# Designing a minibinder against thioredoxin-like protein 1

This site on thioredoxin-like protein 1 from Endopterygota poses a mixed chemical problem. Tryptophan, proline and methionine side chains lie among arginines and aspartates, so a binder has to cover nonpolar surface while accommodating charges of both signs.

Target sequence: MGAVRIINDDRHFHGELASAGQKLVVVDFTASWCGPCQRIAPIFEQLSLKYPKAVFLKVDVDKCADTASVQDVRAMPTFIFYRKRAKLGQCQGADPVGLESKIQQFYGTGDSDDTDDTAADSLSGHVRNTDNAYYHIFVMILLAVILYYWNKYQ

Starting sequence of the 82-residue minibinder: MTREEFIKKARKLAKKIQKYIKEKYGLDSSQYDNPESDTYYIKVKGKKKISVKEFHKMMREVYKEYDDEFPDFSGLTIILED

In silico complex, binder last:
């Protein structure tokens, strides 16, 4: 079960940005008619499980046209990163490697005062907290990337 | 497919899309290959000529027109610039 939240309207969008506090918010601006958007959607779902301290939102540009217009969405798909309602950056296009790279970049910069969970696990080895909880997610993301490149280069 | 084969297919499809956009919307565009990206880009010059909502409508029409190629070749990204 992925953690991606479906946005119903502009009020809902801003409510989610507000309720996220200091957490990174990653927003997938997508459309049902957009083939690349549909192909990256499972990867976006998997990322929502891998980065549980971030909030992952999905906005359909047809159902939320005003939101997508105000947020200046100029490519399909576009992933926009927010913290405290401010845009941190974006990714344009269905680029799974670039998407995760940007998540990693922003995930660590604003969340440092609430990141002691890895320090507690380092004493007993690397396996206890992240390997068991995230091993399957990490493997699934690697497989998706590998299968994508394998299919791309066949 | 190899990266070289991917780029050849992407350039061919991009040319068709650029022609479609020019003929139907009057917008110029250019192609952009970023070797560090999994997608091939078409940069459409129309920021001052169409709204973001008009851009989304145009994108819907492009994806519908080239649907047979997009499901099999989803490596293109169309960006509204300039």
């Amino acid at each position: 079960m992925g953690a991606v939240r479906i946005i119903n309207d502009d009020r809902h969008f801003h409510g989610e940005l507000a309720s996220a506090g200091q957490k990174l918010v990653v927003v997938d601006f997508t459309a049902s008619w957009c083939g690349p958007c549909q192909r990256i959607a499972p990867i976006f779902e998997q990322l929502s499980l891998k980065y549980p301290k971030a909030v992952f939102l999905k906005v359909d540009v047809d159902k939320c046209a005003d939101t997508a217009s105000v947020q200046d969405v100029r490519a399909m798909p576009t992933f926009i990163f927010y913290r405290k309602r401010a845009k941190l950056g974006q990714c344009q296009g269905a680029d799974p490697v670039g998407l995760e790279s940007k998540i990693q970049q922003f995930y660590g910069t604003g969340d440092s005062d609430d990141t002691d969970d890895t320090a507690a696990d380092s004493l007993s080895g690397h396996v206890r907290n992240t390997d068991n909880a995230y091993y399957h997610i990490f493997v699934m993301i690697l497989l998706a990337v590998i299968l994508y490149y394998w299919n791309k280069y066949q | 497919m190899t990266r070289e084969e991917f780029i050849k297919k992407a350039r061919k499809l991009a040319k068709k899309i650029q022609k479609y956009i020019k003929e139907k919307y009057g917008l110029d565009s250019s192609q952009y290959d970023n070797p560090e990206s999994d997608t091939y880009y078409i940069k459409v010059k129309g920021k001052k000529k169409i709204s973001v909502k008009e851009f989304h409508k145009m994108m819907r029409e492009v994806y519908k027109e080239y649907d047979d190629e997009f499901p099999d070749f989803s490596g293109l990204t169309i960006i509204l610039e300039d």

Every structure and every shift in binding described here comes from computation, and none has been checked by experiment. Each design makes its swaps in the best design so far and is compared with it. Swapped positions always belong to the binder.

## The W33 patch and the D95 edge

Design 1 swaps T to K at position 2 and Y to L at position 63. T2 has no lasting target contact, while Y63, in helix 2, lies against the target's W33 and P36. The predicted verdict is poorer binding. L63 keeps W33 but trades P36 for C34, and binder D38 loses target P96. K2 touches nothing, so position 63 is the likelier cause.

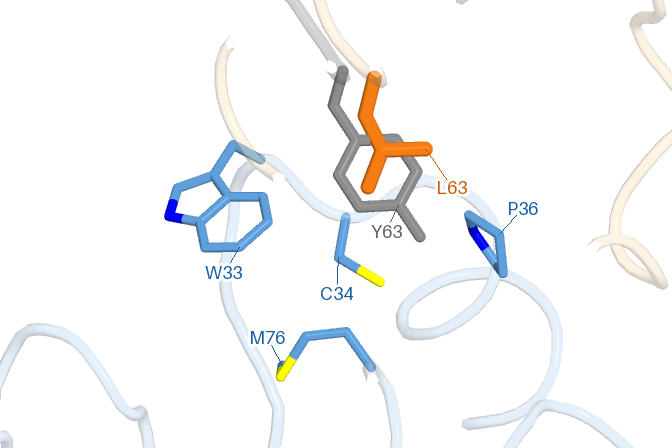
Y to L at position 63 near target W33, C34, P36 and M76, with the old side chain gray, the new one orange and target residues blue. Dashes in these pictures mark polar contacts in a single prediction; the text goes by what most predictions agree on, which may be fewer bonds.

Design 2 swaps R to W at position 3 and D to R at position 38. R3 is off the interface. The loop residue D38 touches target D95, P96 and Y149, putting negative charges close together. The modelled complex seems about as tightly bound. Neither new residue holds a target contact, and at target R74 a salt bridge from binder D82 replaces contact with binder K47. Relief from repulsion may be offset by lost packing.

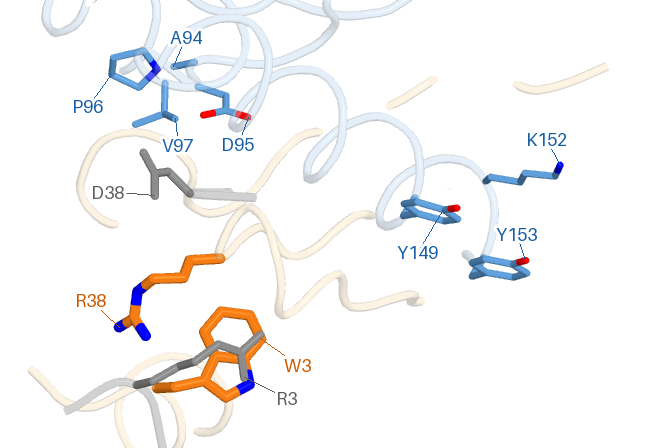
D to R at position 38 and R to W at position 3, with target residues including D95, P96 and Y149.

## Helix 2 and its surroundings

Design 3 swaps D to N at position 38, beside target D95, and V to I at position 52, where helix 2 meets target S69. Predicted affinity rises, and both swaps are carried forward. N38 drops the charge and has no steady contact, I52 reaches target R74 as well as S69, and the D82 salt bridge appears again. Since design 2 also removes the acid without benefit, the longer reach of isoleucine is a plausible contributor, though it is not tested alone.

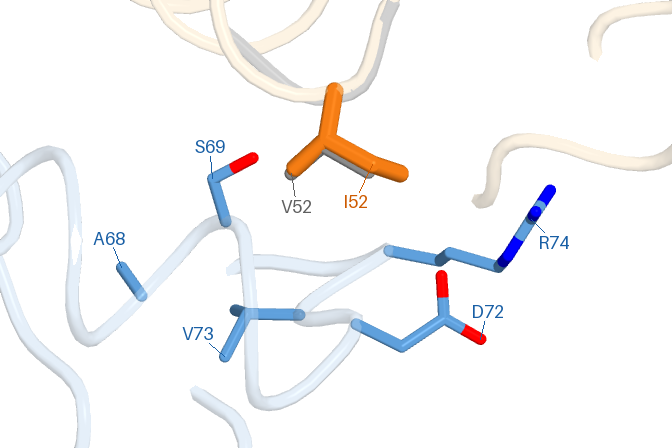
V to I at position 52, with target residues including S69, V73 and R74.

Design 4 swaps Y to F at position 25, off the interface, and F to L at position 70 in helix 3, whose backbone hydrogen-bonds to target R39. It should bind about as avidly as the best design so far. F25 makes no contact, L70 only grazes target P36, and binder R60 loses a salt bridge to target D62. Neither that bridge nor the ring at 70 appears essential.

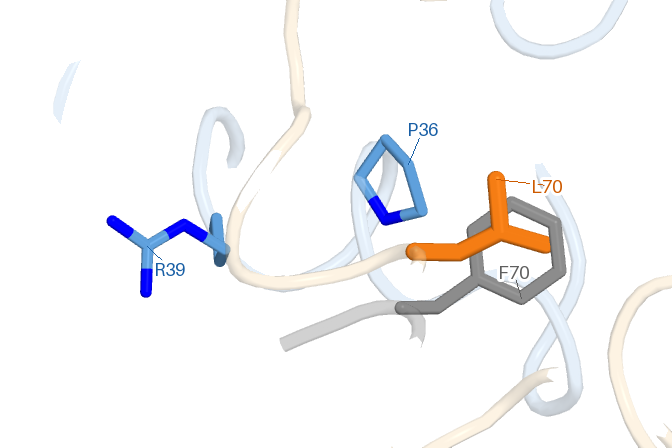
F to L at position 70, with target P36 and R39.

Design 5 swaps F to V at position 55 and F to K at position 70. F55 rests against target R74, and F70 has its backbone bond to R39. The pair is predicted to be unfavorable to binding. Neither replacement keeps a contact, and the binder shifts: N38 finds target D95, but I52 leaves S69 and K53 loses its packing against A65 and D66. Valine may be too short to reach R74, and lysine may be unwelcome near R39.

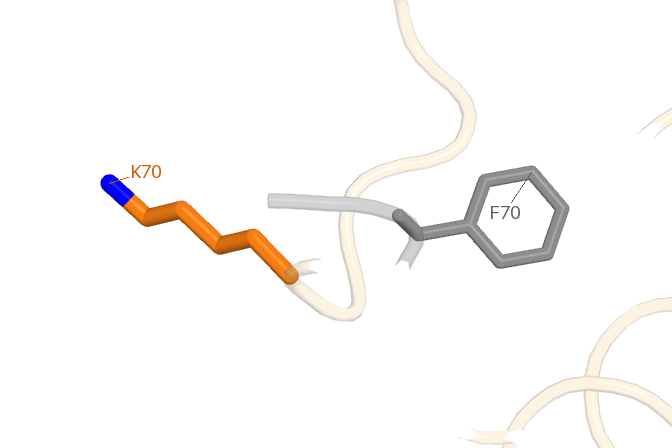
F to K at position 70, with the old binder laid onto the new pose and no target residue near enough to draw.

Design 6 swaps I to T at position 52 and K to Y at position 64. I52 touches target S69 and R74, while K64 only brushes W33. The computed verdict is much poorer binding. Y64 settles against W33, but T52 keeps only S69, and binder H56 loses target A68. A shorter, polar residue at 52 probably covers this surface poorly, although the tyrosine may share the blame.

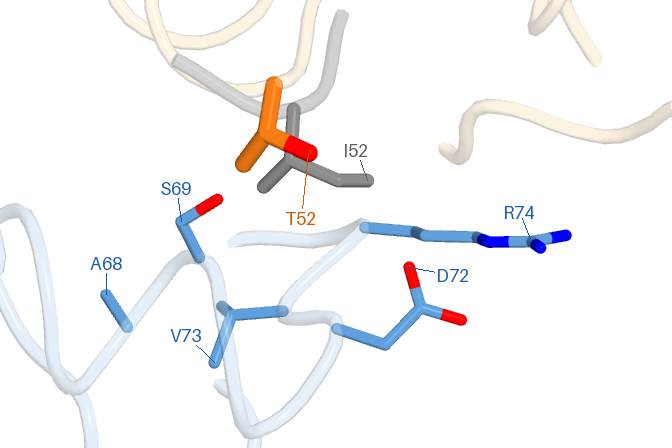
I to T at position 52, with target residues including A68, S69 and R74.

Design 7 swaps I to M at position 52, against target S69 and R74, and I to V at position 79 in strand 3, which skims R74, A75 and Q92. The modelled complex seems more loosely bound. M52 adds target V73 and V79 meets A75, but binder H56 loses its packing against V61 and V73. The long methionine may take up room that the histidine needs.

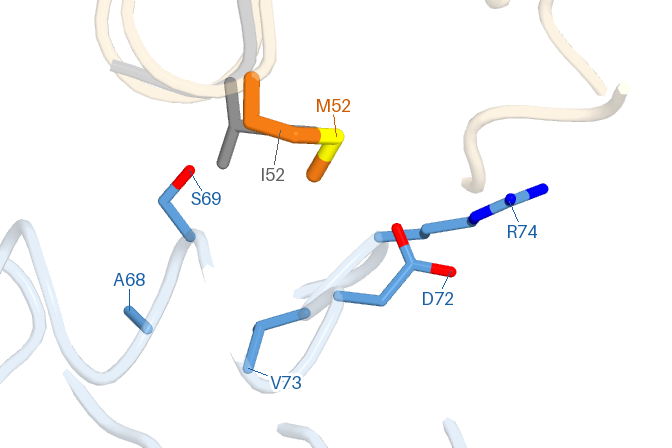
I to M at position 52, with target residues including S69, V73 and R74.

Design 8 swaps F to H at position 55, against target R74, and M to L at position 59, against target W33 and M76. Predicted affinity holds about steady. H55 stays on R74 and hydrogen-bonds to its backbone, and L59 keeps the methionine's partners. Elsewhere, the binder's H56 loses A68, R60 loses D62 and L80 loses its packing against R74. Another flat ring at 55 and another nonpolar chain at 59 seem to be adequate substitutes.

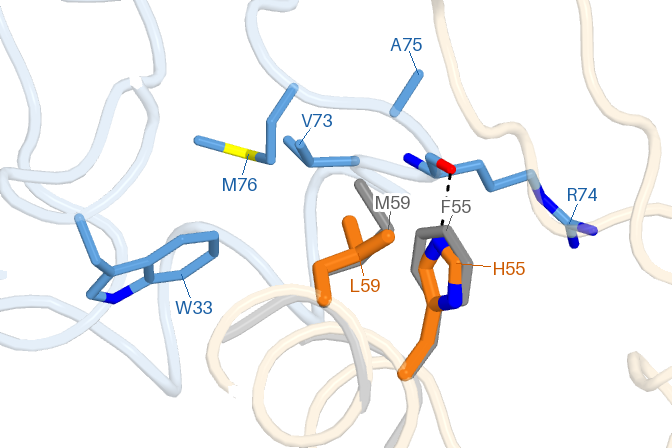
M to L at position 59 and F to H at position 55, with target residues including W33, R74 and M76.

## The loop facing G93 and the helices facing R74 and R39

Design 9 swaps T to L at position 39 and R to M at position 60. The loop residue T39 just reaches target D95, while R60 lies on target W33 and pairs with D62. This design should bind more avidly than the best design so far, and both swaps are kept. L39 covers G93 and D95, and M60 stays on W33 without the salt bridge. Binder S74 gains a hydrogen bond to target R39, while binder Y41 loses one to Q92. Better nonpolar coverage at either position could explain the gain.

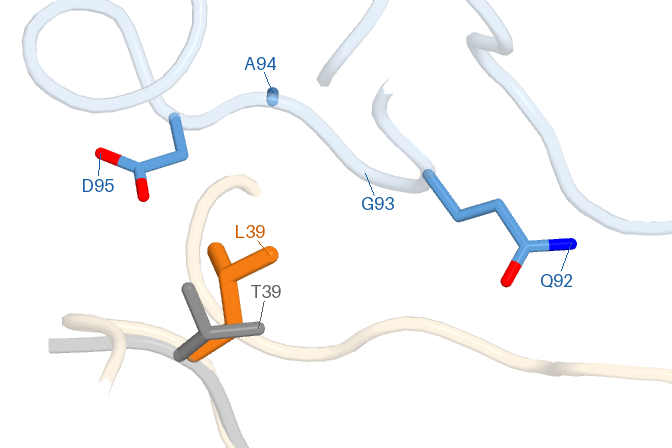
T to L at position 39, with target Q92, G93, A94 and D95.

Design 10 swaps F to P at position 55, against target R74, and D to E at position 72, which forms a salt bridge with target R39. The prediction is that these swaps hurt binding. Neither new residue holds a contact. Binder H56 gains W33 and D62, but I52 leaves R74 and K53 no longer lies against A65 and D66. Proline removes the aromatic ring and may distort helix 2, and the lost salt bridge could add to the cost.

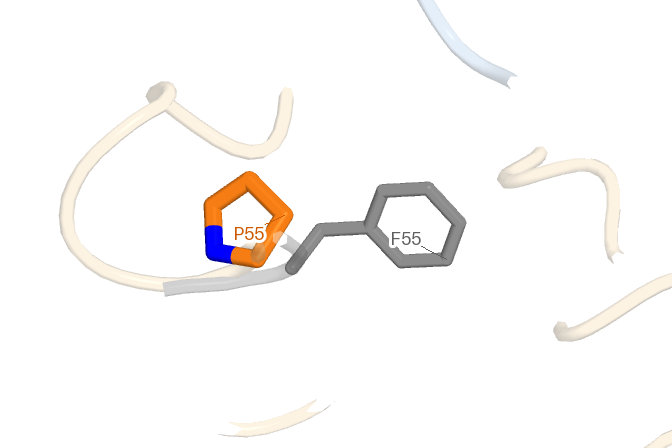
F to P at position 55, with the old binder laid onto the new pose and no target residue near enough to draw.

Design 11 swaps S to I at position 74, a loop residue hydrogen-bonded to target R39, and I to M at position 79, against target Q92. The predicted verdict is little change in binding. I74 gives up the hydrogen bond but touches P36, R39 and A94. M79 stays on Q92, and binder Y41 regains its bond there. Added packing may balance the lost polar contact.

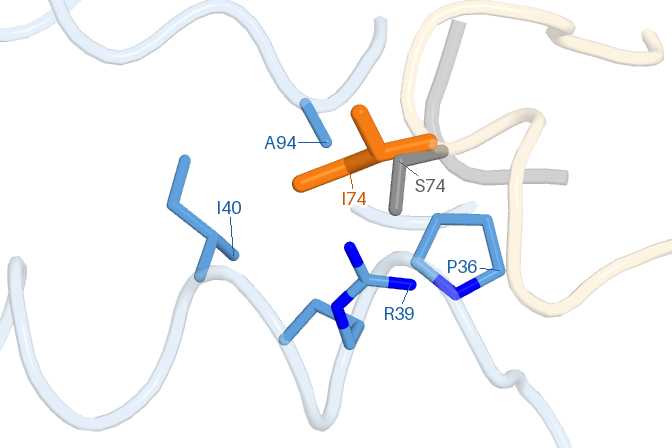
S to I at position 74, with target P36, R39, I40 and A94.

## The surface around M76

Design 12 swaps M to K at position 59, against target W33 and M76, and F to H at position 73, a loop residue that grazes target P36. The complex is predicted to be far more loosely bound. The binder cannot be placed reliably, so its new contacts are unknown. A charge on the nonpolar patch is a likely cause, given that leucine is tolerated at 59, but H73 cannot be excluded.

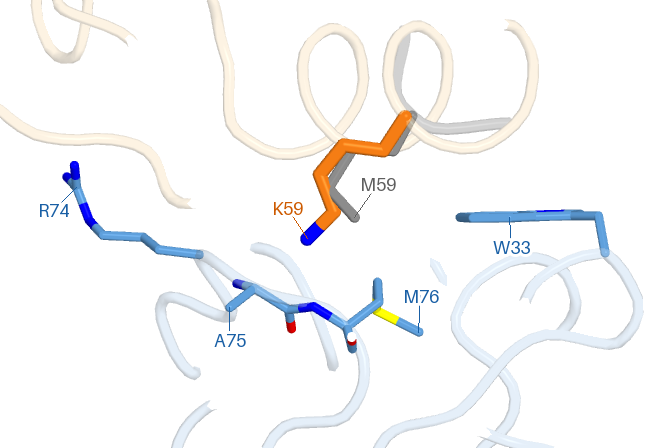
M to K at position 59, with the variant laid onto the earlier design's pose beside target W33, R74, A75 and M76.

Design 13 swaps Y to E at position 63, against target W33 and P36, and I to L at position 79, against target Q92. Computed affinity stays about level. E63 keeps only W33, and L79 moves to R74. Binder Y41 bonds to the Q92 backbone, and H56 loses A68. The contacts do not explain why glutamate is tolerated here when the design with L63 fares worse.

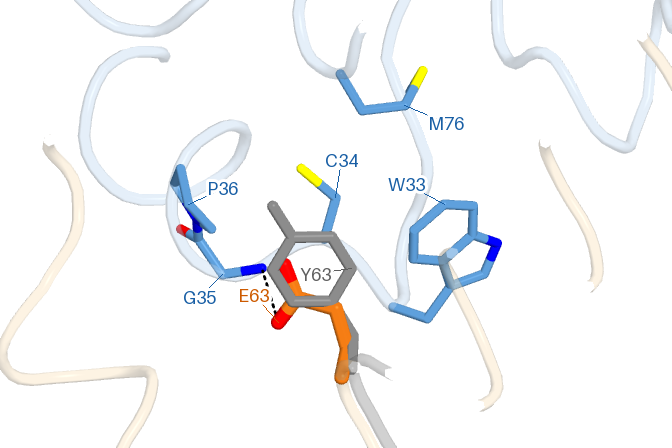
Y to E at position 63, with target residues including W33, P36 and M76.

Design 14 swaps F to V at position 73, at the fringe of target P36, and I to W at position 79, against target Q92. It is expected to bind as avidly as the best design so far. V73 has no steady contact, while W79 spreads over R74, A75 and Q92. Extra bulk at 79 apparently fits without bringing a net gain.

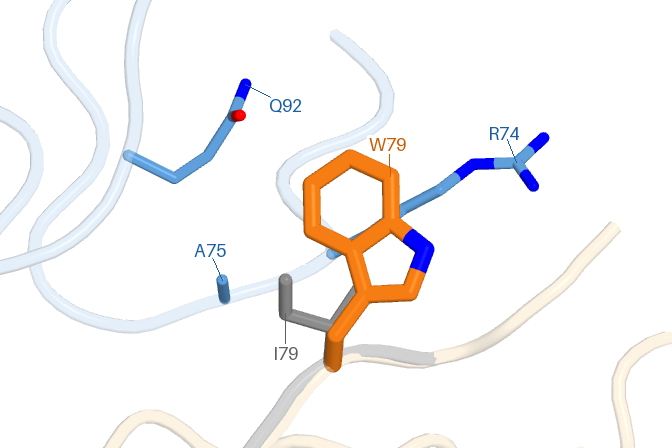
I to W at position 79, with target R74, A75 and Q92.

Design 15 swaps P to N at position 71 in helix 3, which has no lasting target contact, and I to V at position 79, against target Q92. The pair is predicted to favor binding and is carried forward. The N71 backbone hydrogen-bonds to target R39, while V79 only skims R74, A75 and Q92. Elsewhere, the binder's M59 gains A75, F70 gains P36 and Y63 bonds to the M76 backbone. Removing proline may let helix 3 settle closer, though the smaller valine could also help.

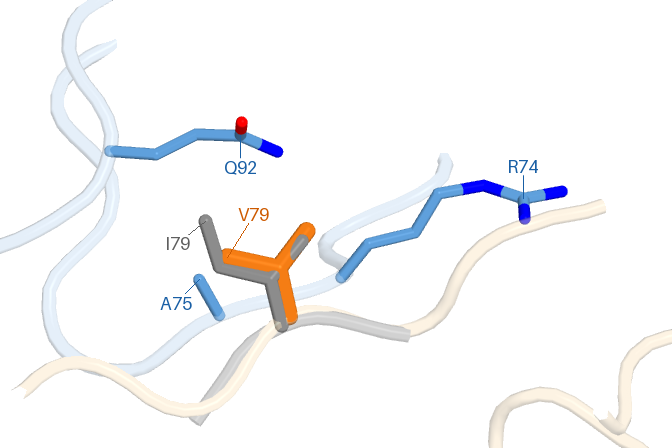
I to V at position 79, with target R74, A75 and Q92.

Design 16 swaps Y to I at position 63 and D to N at position 72. Y63 now touches target W33, C34 and P36 and bonds to the M76 backbone, while D72 only brushes R39 and Y153. The computed verdict is weaker binding. I63 keeps W33 and C34 but loses P36 and the hydrogen bond, N72 makes no steady contact, and binder K64 leaves W33. Either the poorer fit at 63 or the missing acid near R39 could be responsible.

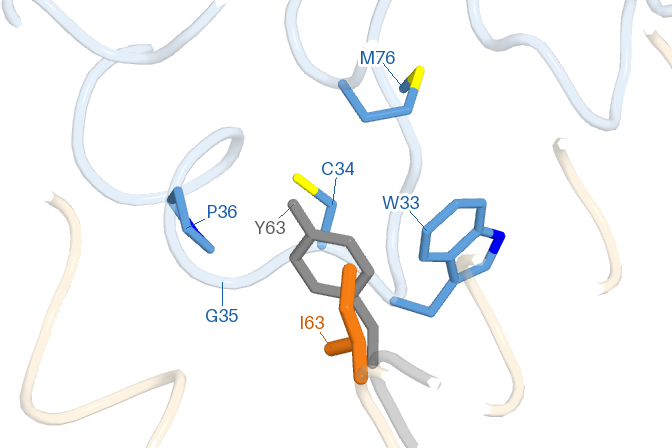
Y to I at position 63, with target residues including W33, C34, P36 and M76.

Design 17 swaps L to N at position 39, against target G93, A94 and D95, and Y to W at position 63, on the W33 patch. The modelled complex seems less tightly bound. N39 keeps G93 and bonds to the A94 backbone, and binder S37 and N38 bond to D95. W63 covers the patch, including M76, but loses the hydrogen bond, while the binder's K64 leaves W33, F70 leaves P36 and N71 leaves R39. The larger ring may push its neighbors away, and the new polar bonds may not repay the loss of leucine.

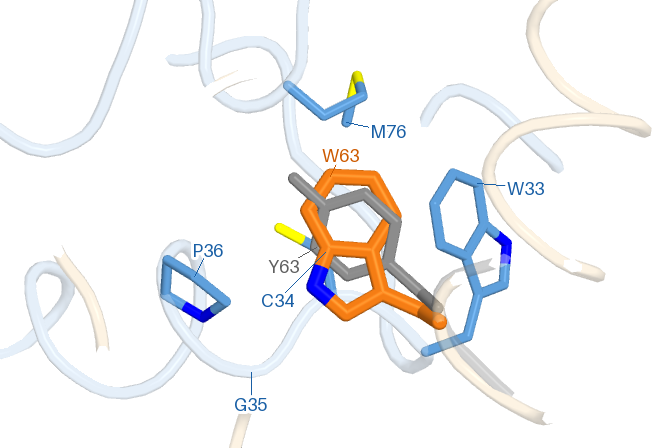
Y to W at position 63, with target residues including W33, C34, P36 and M76.

## What the target wants from a binder

Design 15 is the best overall, with a confidently modelled interface and far better predicted binding than the start. It carries N38, L39, I52, M60, N71 and V79.

Its sequence: MTREEFIKKARKLAKKIQKYIKEKYGLDSSQYDNPESNLYYIKVKGKKKISIKEFHKMMMEVYKEYDDEFNDFSGLTIVLED

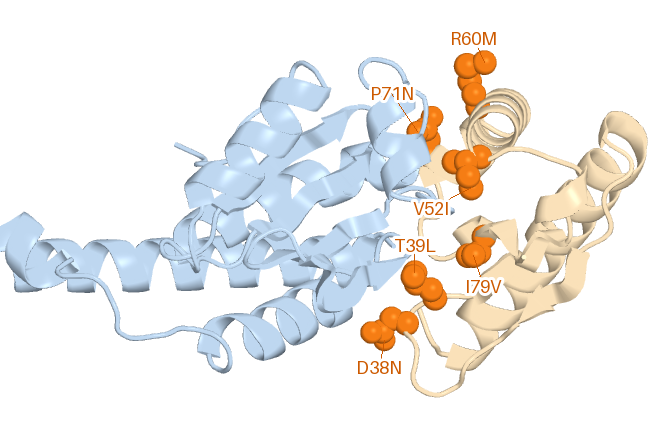
The whole final complex, with the target pale blue, the binder pale orange and side chains that differ from the start as orange spheres.

The predictions favor an interface carried by helix 2, though paired swaps leave individual credit uncertain. Toward target R74, they favor isoleucine at 52 and a flat ring, phenylalanine or histidine, at 55. Over target W33 and M76, they favor methionine or leucine at 59, methionine at 60 and tyrosine at 63, although glutamate at 63 is tolerated in one pairing. Binder K53 pairs with target D66, and binder H56 and L80 bond to the backbone of V73 and R74, but these positions are never varied.

At the edges, the predictions favor neutral N38 and nonpolar L39 beside target D95, and N71 in place of proline near target R39. Position 79 accepts nonpolar side chains of many sizes.

The designs predicted to bind worse suggest avoiding lysine at 59 or 70, valine or proline at 55, threonine or methionine at 52, asparagine at 39, replacements for D72, and leucine, isoleucine or tryptophan at 63. A residue that gains contacts is best judged together with what its neighbors lose.